Student: The target is a PepSY domain-containing protein from an unclassified Sphingomonas: MKTLALIATGLMIAPAPARADQPGQDWISIGQAERVLHREGYRLIEIEPEDDHWEGEATRHGRTWDFRMSPKTGRIIAMEPDTD

The starting design is a 72-residue minibinder: MDIEEAVEEIAERILRFGGLNPFLRYLEEHGYDLEEAYRNLARYLRERGKGSPRRRERYERYIERFRRYLEQ

Predicted starting complex, target first:
Amino acid sequence: MKTLALIATGLMIAPAPARADQPGQDWISIGQAERVLHREGYRLIEIEPEDDHWEGEATRHGRTWDFRMSPKTGRIIAMEPDTD
Amino acid sequence: MDIEEAVEEIAERILRFGGLNPFLRYLEEHGYDLEEAYRNLARYLRERGKGSPRRRERYERYIERFRRYLEQ
């Protein structure tokens, strides 16, 4: 049953089991993810939801990093330097 | 603002901070021509992905997903 609350209002109540990159209702927000990264010295560049994690890019000390982050807790699962 | 500039601005504000789905939703909610937006986004992303293989790979996935979205 798909809810017609497609207005998906951005935030909300869209309890969709969609496969596409849509954050779960109980995921931390992008702002919260940004704060987690910032506490570790990173500046967020891009972020998108994946099936089971936040994924994106951040910089620290002039270097770009690719990260994965636990969606419900904000724990950084992986942080790998980009080679550029 | 023409559609090229609009697509770039929307990508900078929305696609970079949420991925393709919120970008597409915004375009639809505001009545943009999706085929024209597709061409502009593809150009923008390919330029922005130069110099970074991981970014280029991610952006090519966005482009392919958008194309499939248009074909449904």
């Amino acid at each position: 049953m798909k809810t017609l609350a497609l207005i998906a209002t951005g935030l909300m109540i869209a309890p969709a089991p969609a496969r596409a990159d849509q954050p779960g209702q109980d995921w931390i927000s992008i702002g919260q993810a940004e704060r987690v990264l910032h506490r570790e010295g990173y500046r967020l560049i891009e972020i998108e939801p994946e099936d089971d994690h936040w994924e994106g890019e951040a910089t620290r000390h002039g270097r770009t990093w690719d990260f994965r982050m636990s969606p419900k807790t904000g724990r950084i699962i992986a942080m790998e330097p980009d080679t550029d | 603002m023409d559609i090229e500039e609009a697509v770039e601005e929307i990508a900078e504000r929305i696609l970079r901070f949420g991925g393709l789905n919120p970008f597409l939703r915004y375009l639809e909610e505001h009545g943009y021509d999706l085929e024209e937006a597709y061409r502009n986004l593809a150009r923008y992303l390919r330029e922005r992905g130069k110099g970074s293989p991981r970014r280029r790979e991610r952006y090519e996935r966005y482009i392919e997903r958008f194309r499939r979205y248009l074909e449904q």

How does it sit?

Tutor: Every structure and binding outcome here is computed, not measured. Binder R16 and G18 make backbone hydrogen bonds with I47 in a target strand, while F17, in the loop between them, rests against target L44 and I45. Binder arginines, mostly in helix 4, form salt bridges with the target's acidic D21, E46, E57 and D66. Binder Y59 and Y62 hydrogen-bond to target E46 and E48. This design is our first parent sequence.

Student: Is the N21Q+R48Q+R54A variant a tighter or a looser binder?

Tutor: Looser, by prediction. In helix 2, Q21 only grazes target D21 and Q22, where N21 hydrogen-bonded to D21. R48 in helix 3 and R54 in helix 4 give up their salt bridges to target E46 and D66, and binder R16 loses its hydrogen bond to target I45. Removing positive charge near an acidic surface may hurt, but no single mutation can be blamed.

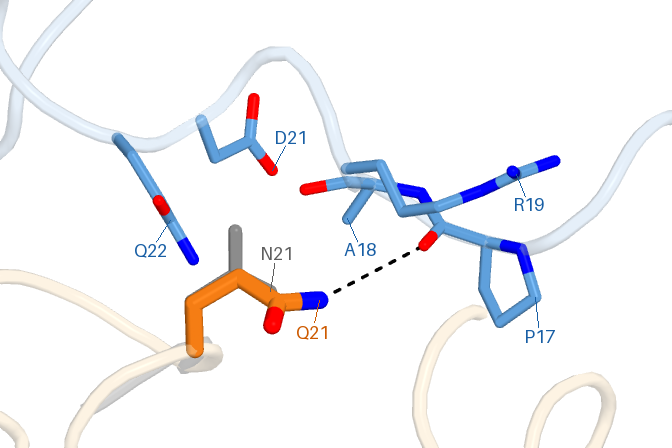
N21Q near target R19, D21 and Q22, with the old binder laid onto the new pose, the old side chain gray, the new one orange and target residues blue. Here and below, any dashes link polar atoms that lie close in one sampled model; the text counts only contacts that most of the models share.

Student: I'm thinking about F17D. Is it worth it?

Tutor: Probably not; binding is predicted to fall sharply. The phenylalanine lies against target L44 and I45, and with aspartate no reliable binding arrangement emerges. A small, charged side chain is presumably a poor partner for those hydrophobic residues.

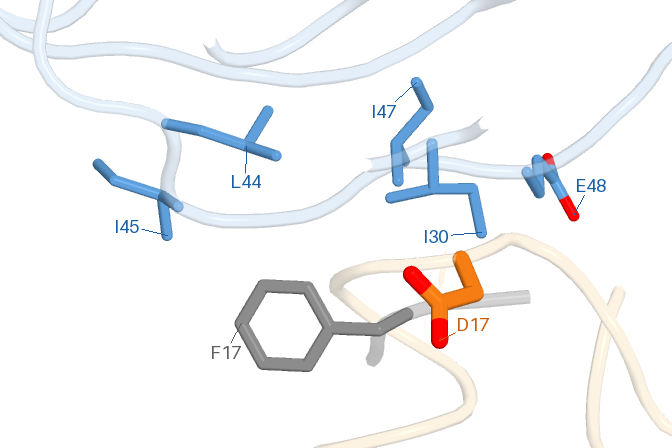
F17D laid onto the parent's pose, near target L44, I45 and I47.

Student: Does G49A+R54A+Y62R help or hurt?

Tutor: It is predicted to help, so this becomes the parent sequence. In helix 4, R62 replaces tyrosine's hydrogen bond to target E48 with a salt bridge. A54 gives up the bridge to target D66, but binder R58 picks it up, and R61 gains one to target E50. Position 49, in helix 3, has no lasting contact either way. Binder N21's hydrogen bond to target D21 and R48's bridge to E46 are lost. Better charge pairing could explain the gain, though the mutations share the credit.

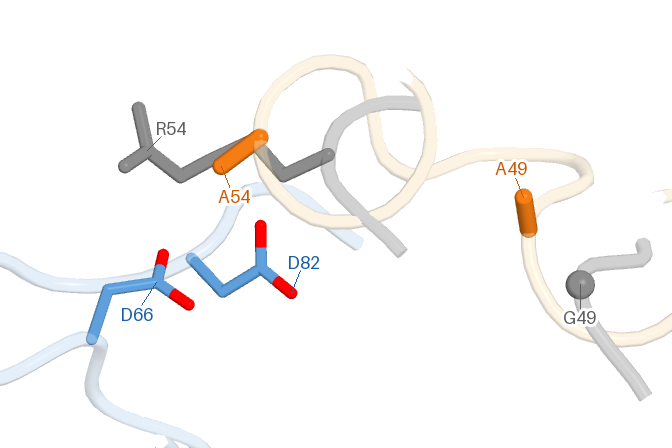
R54A and G49A, with target D66 and D82.

Student: Imagine the new parent with only G19H. How would its affinity compare?

Tutor: Much lower, in the prediction. This loop glycine only brushes target I47 and E48, whereas histidine presses against P23 and P49. The added contact doesn't explain the loss; perhaps the loop needs glycine's backbone freedom.

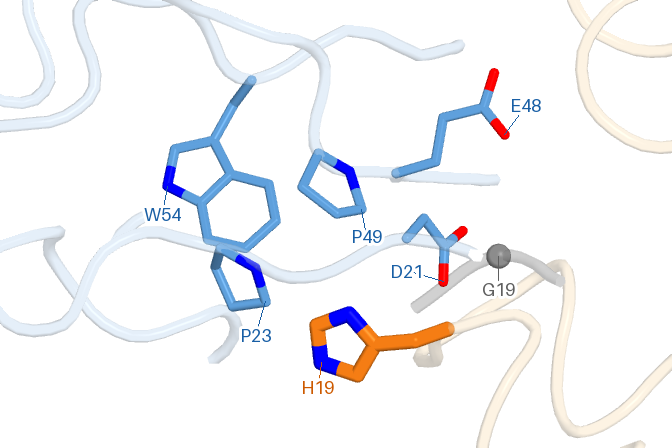
G19H among target D21, P23, E48, P49 and W54.

Student: If the parent acquires R65Y, which way does binding move?

Tutor: Steeply downward, the predictions say. R65 in helix 4 bridges to target D21 and E50, while tyrosine keeps no consistent contact. A neutral ring cannot replace that charge pairing, which likely accounts for the drop.

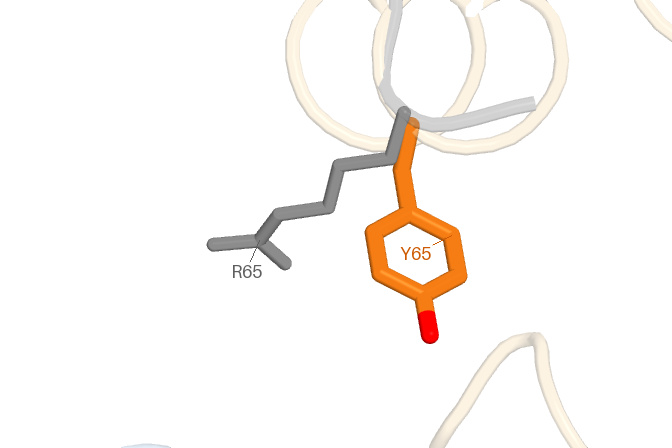
R65Y, with the old binder laid onto the new pose and no target residue close enough to draw.

Student: Would R55Y bind more tightly or more loosely?

Tutor: It is expected to bind far more loosely. R55, also in helix 4, forms a salt bridge with target E57, and the tyrosine variant has no dependable pose. This spot too seems to want positive charge.

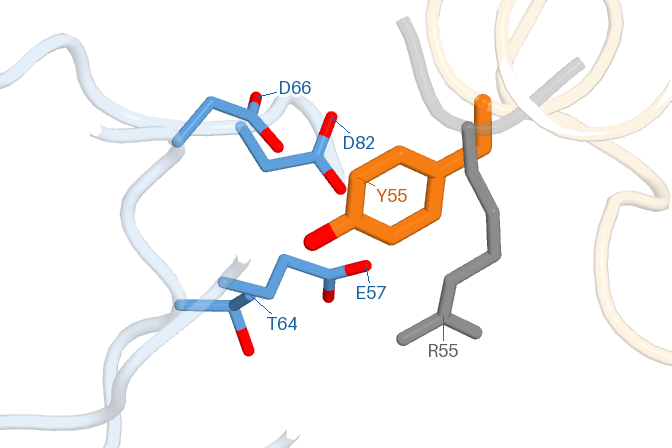
R55Y laid onto the parent's pose, near target E57, D66 and D82.

Student: Is G18L worth making?

Tutor: Probably not, as a large loss of binding is predicted. G18 hydrogen-bonds backbone to backbone with target I47, and with leucine the complex becomes uncertain. Leucine has the same backbone groups, so its bulk or narrower range of backbone angles may prevent that close approach.

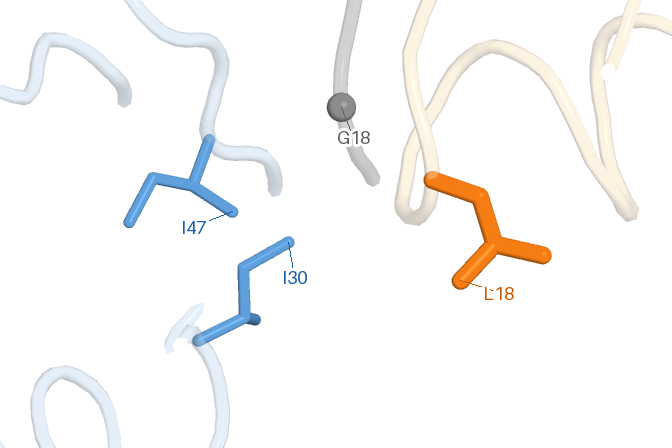
G18L beside target I30 and I47.

Student: Does N21Q alone help or hurt?

Tutor: It helps predicted binding and joins the parent sequence. N21 touches target R19 and hydrogen-bonds to the backbone of target D21; the longer glutamine settles against Q22 instead. Extra reach with the same amide may suit this polar loop. It appeared earlier in a losing variant, but with other mutations and a different parent.

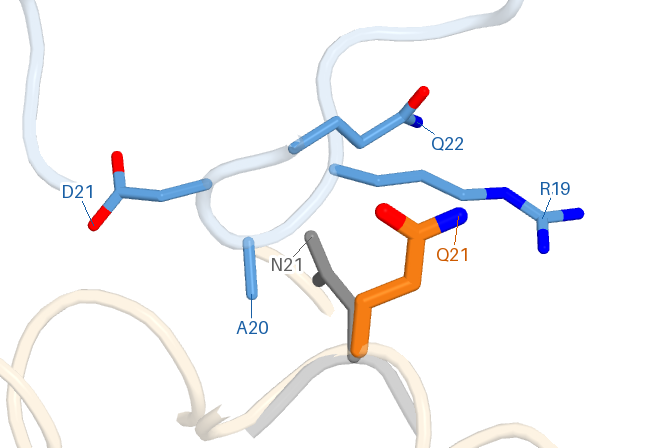
N21Q beside target R19, A20, D21 and Q22.

Student: Suppose the only difference from this parent is L15R. How does affinity compare?

Tutor: Computed affinity is far lower. L15 in helix 1 only skims target I47, yet the arginine variant cannot be placed with confidence. So faint a contact explains little; leucine may instead support the binder's fold beside the interface loop.

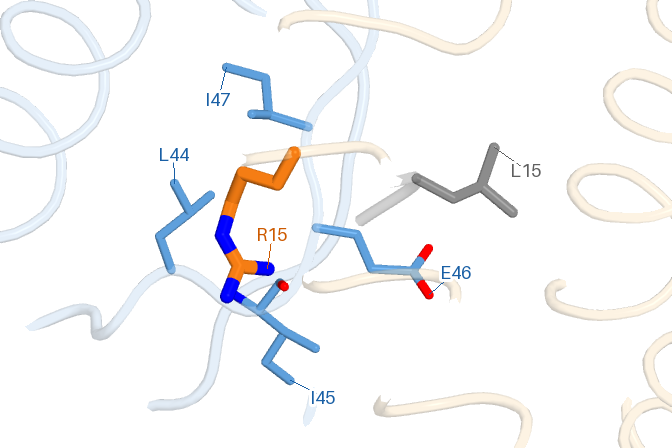
L15R laid onto the parent's pose, near target L44, I45, E46 and I47.

Student: Where would Q21F+Y69E+Q72I take binding?

Tutor: A long way down, by prediction. In the parent, Q21 contacts target Q22, Y69 in helix 4 leans on target R19, and the terminal Q72 grazes target P17. The variant has no trustworthy pose. Losing the amide or adding negative charge near an acidic target could matter, but the effects can't be separated.

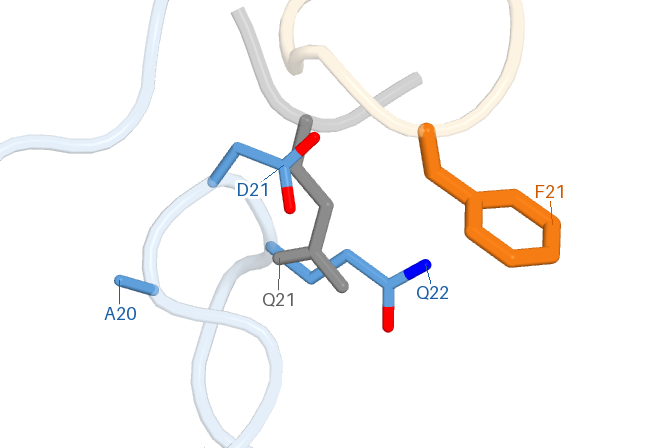
Q21F beside target A20, D21 and Q22.

Student: And F17Q, tighter or looser?

Tutor: Much looser is the prediction. Phenylalanine's contact with target L44 gives way to an uncertain complex. Neutral glutamine fares like aspartate, which suggests that the common problem is losing the hydrophobic ring.

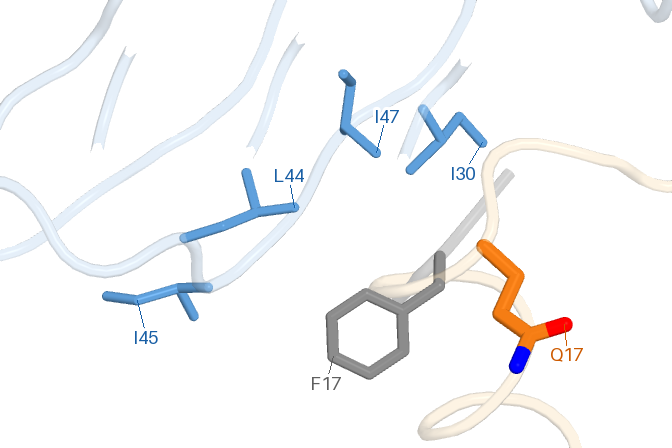
F17Q near target I30, L44, I45 and I47.

Student: I'm considering R56A. Worth it?

Tutor: Not for binding; little change is expected, and the parent stays. Although position 56 is in helix 4, neither arginine nor alanine holds a contact with the target. An arginine's value seems to depend on having a partner.

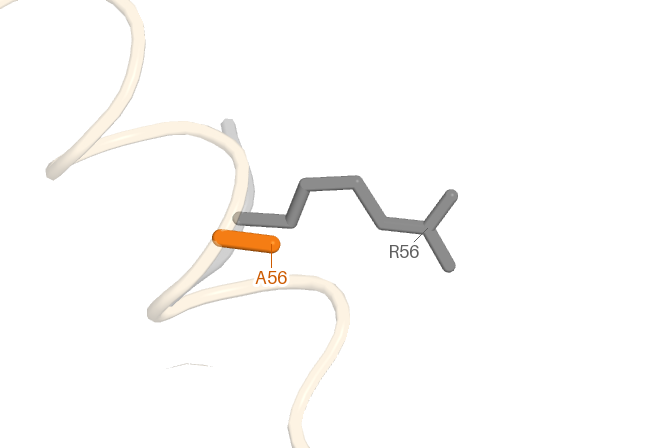
R56A, with no target residue close enough to draw.

Student: Does L24Y help or hurt?

Tutor: It hurts predicted binding badly. L24 in helix 2 makes no regular target contact, and tyrosine just reaches target D21. Binder F17 and L20 even gain contacts with target I45 and D21, so contacts don't explain the result. The larger ring might disturb the binder's own packing.

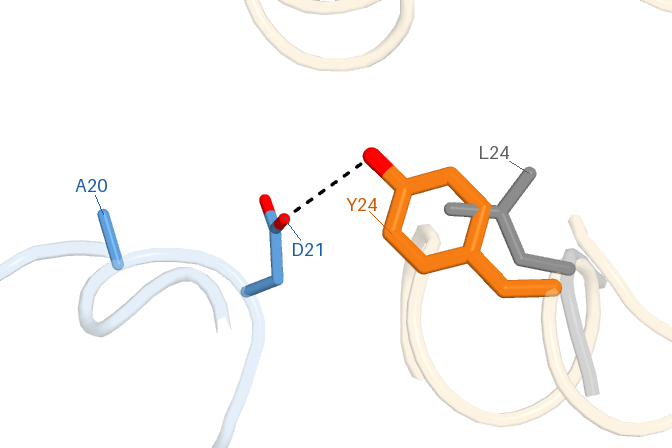
L24Y near target A20 and D21.

Student: Picture the parent with Q21Y+R55N+Y69S. What happens to affinity?

Tutor: It comes out much lower in the prediction. These mutations replace the side chains that meet target Q22, E57 and R19, respectively, and no convincing pose remains. Losing the R55 salt bridge is a plausible contributor, given R55Y, but the other two may also count.

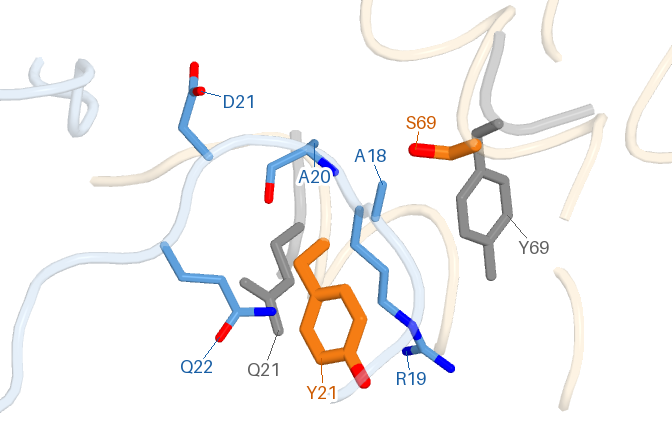
Q21Y and Y69S laid onto the parent's pose, near target R19, D21 and Q22.

Student: If the parent acquires P53K, which direction does binding go?

Tutor: Upward, according to the prediction, so K53 enters the parent sequence. Near the start of helix 4, proline brushes target T83, and lysine brushes D84. Such light contact doesn't explain the gain, though longer-range attraction to the target's acidic tail might.

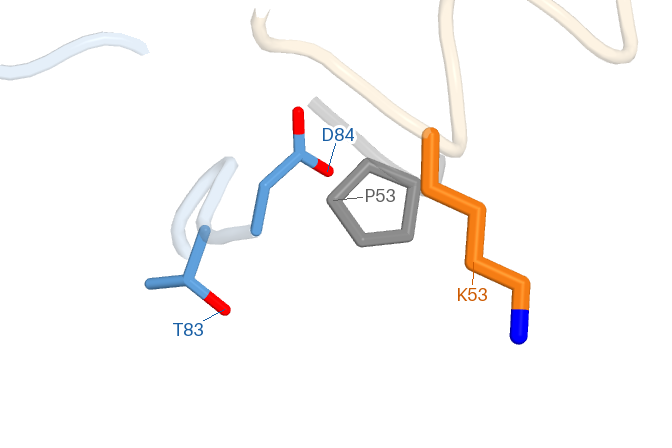
P53K beside target T83 and D84.

Student: Is L15R+R48Q+R56A tighter or looser than that parent?

Tutor: Far looser, as modelled. R15 trades leucine's faint touch on target I47 for a salt bridge with E46, but the binder shifts. Its R16 loses contact with target E46 and hydrogen bonds to I45 and I47, while A54 comes against target D66. Positions 48 and 56 have no stable contact before or after. The earlier single mutations make L15R the likeliest cause: a new salt bridge apparently cannot repay disrupted strand pairing.

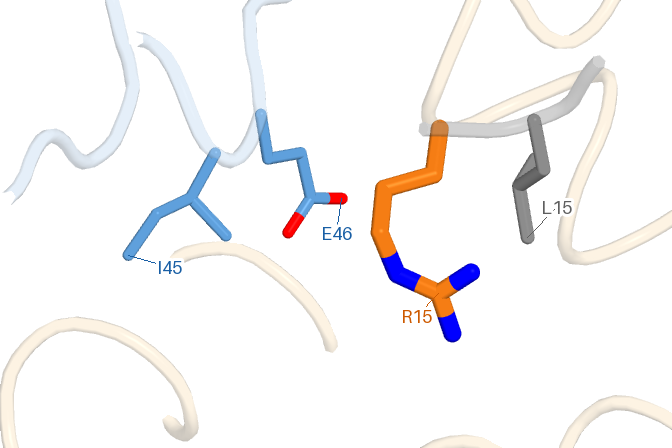
L15R beside target I45 and E46.

Student: Would L20K+G51R+R58Y be worth it?

Tutor: Probably not; predicted binding falls a long way. L20 in helix 2 and G51 in a loop only graze target D21 and D84, but R58 bridges to target E46, E57 and D66. The variant has no credible pose despite its added positive residues. Losing R58 is my main suspect, though this variant doesn't isolate it.

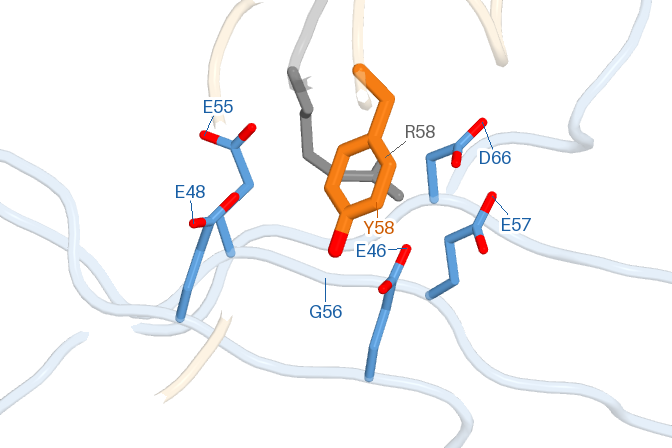
R58Y laid onto the parent's pose, among target E46, E55, E57 and D66.

Student: Which design comes out best overall?

Tutor: The one carrying N21Q+G49A+P53K+R54A+Y62R, which is predicted to bind far better than the start, with a confidently modelled interface: MDIEEAVEEIAERILRFGGLQPFLRYLEEHGYDLEEAYRNLARYLRERAKGSKARRERYERRIERFRRYLEQ

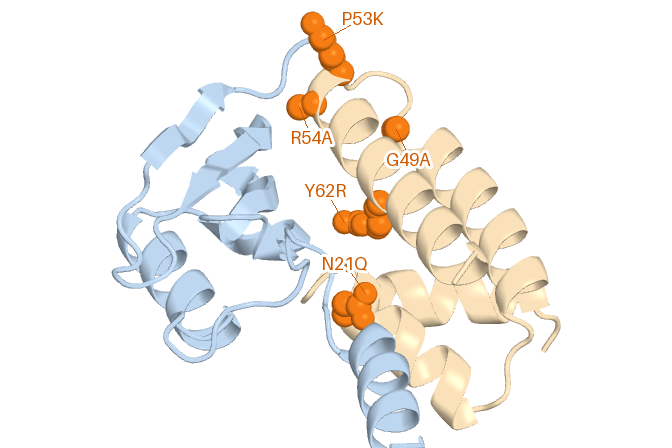
The final complex, with the target pale blue, the binder pale orange and side chains that differ from the start as orange spheres.

Student: So what does this target want from a binder?

Tutor: The predictions favor a close fit along the target's strand. Binder R16 and G18 hydrogen-bond to its backbone at I45 and I47, hydrophobic F17 covers target L44, and glycine is preferred at binder positions 18 and 19.

They also favor well-placed arginines in helix 4: R55 facing target E57, R58 facing E46, E57 and D66, R61 facing E50 and E55, R62 facing E48, and R65 facing E50. Binder Y59 and S52 add hydrogen bonds to target E46 and D82. Glutamine suits binder position 21, where it finally hydrogen-bonds to target D21 and touches Q22, and lysine suits position 53.

They argue against polar replacements for F17, bulkier residues at the loop glycines, and tyrosine in place of the bridging arginines. L15 and L24 are best kept despite having little target contact. Extra contacts or positive charges alone are no guarantee of better predicted binding.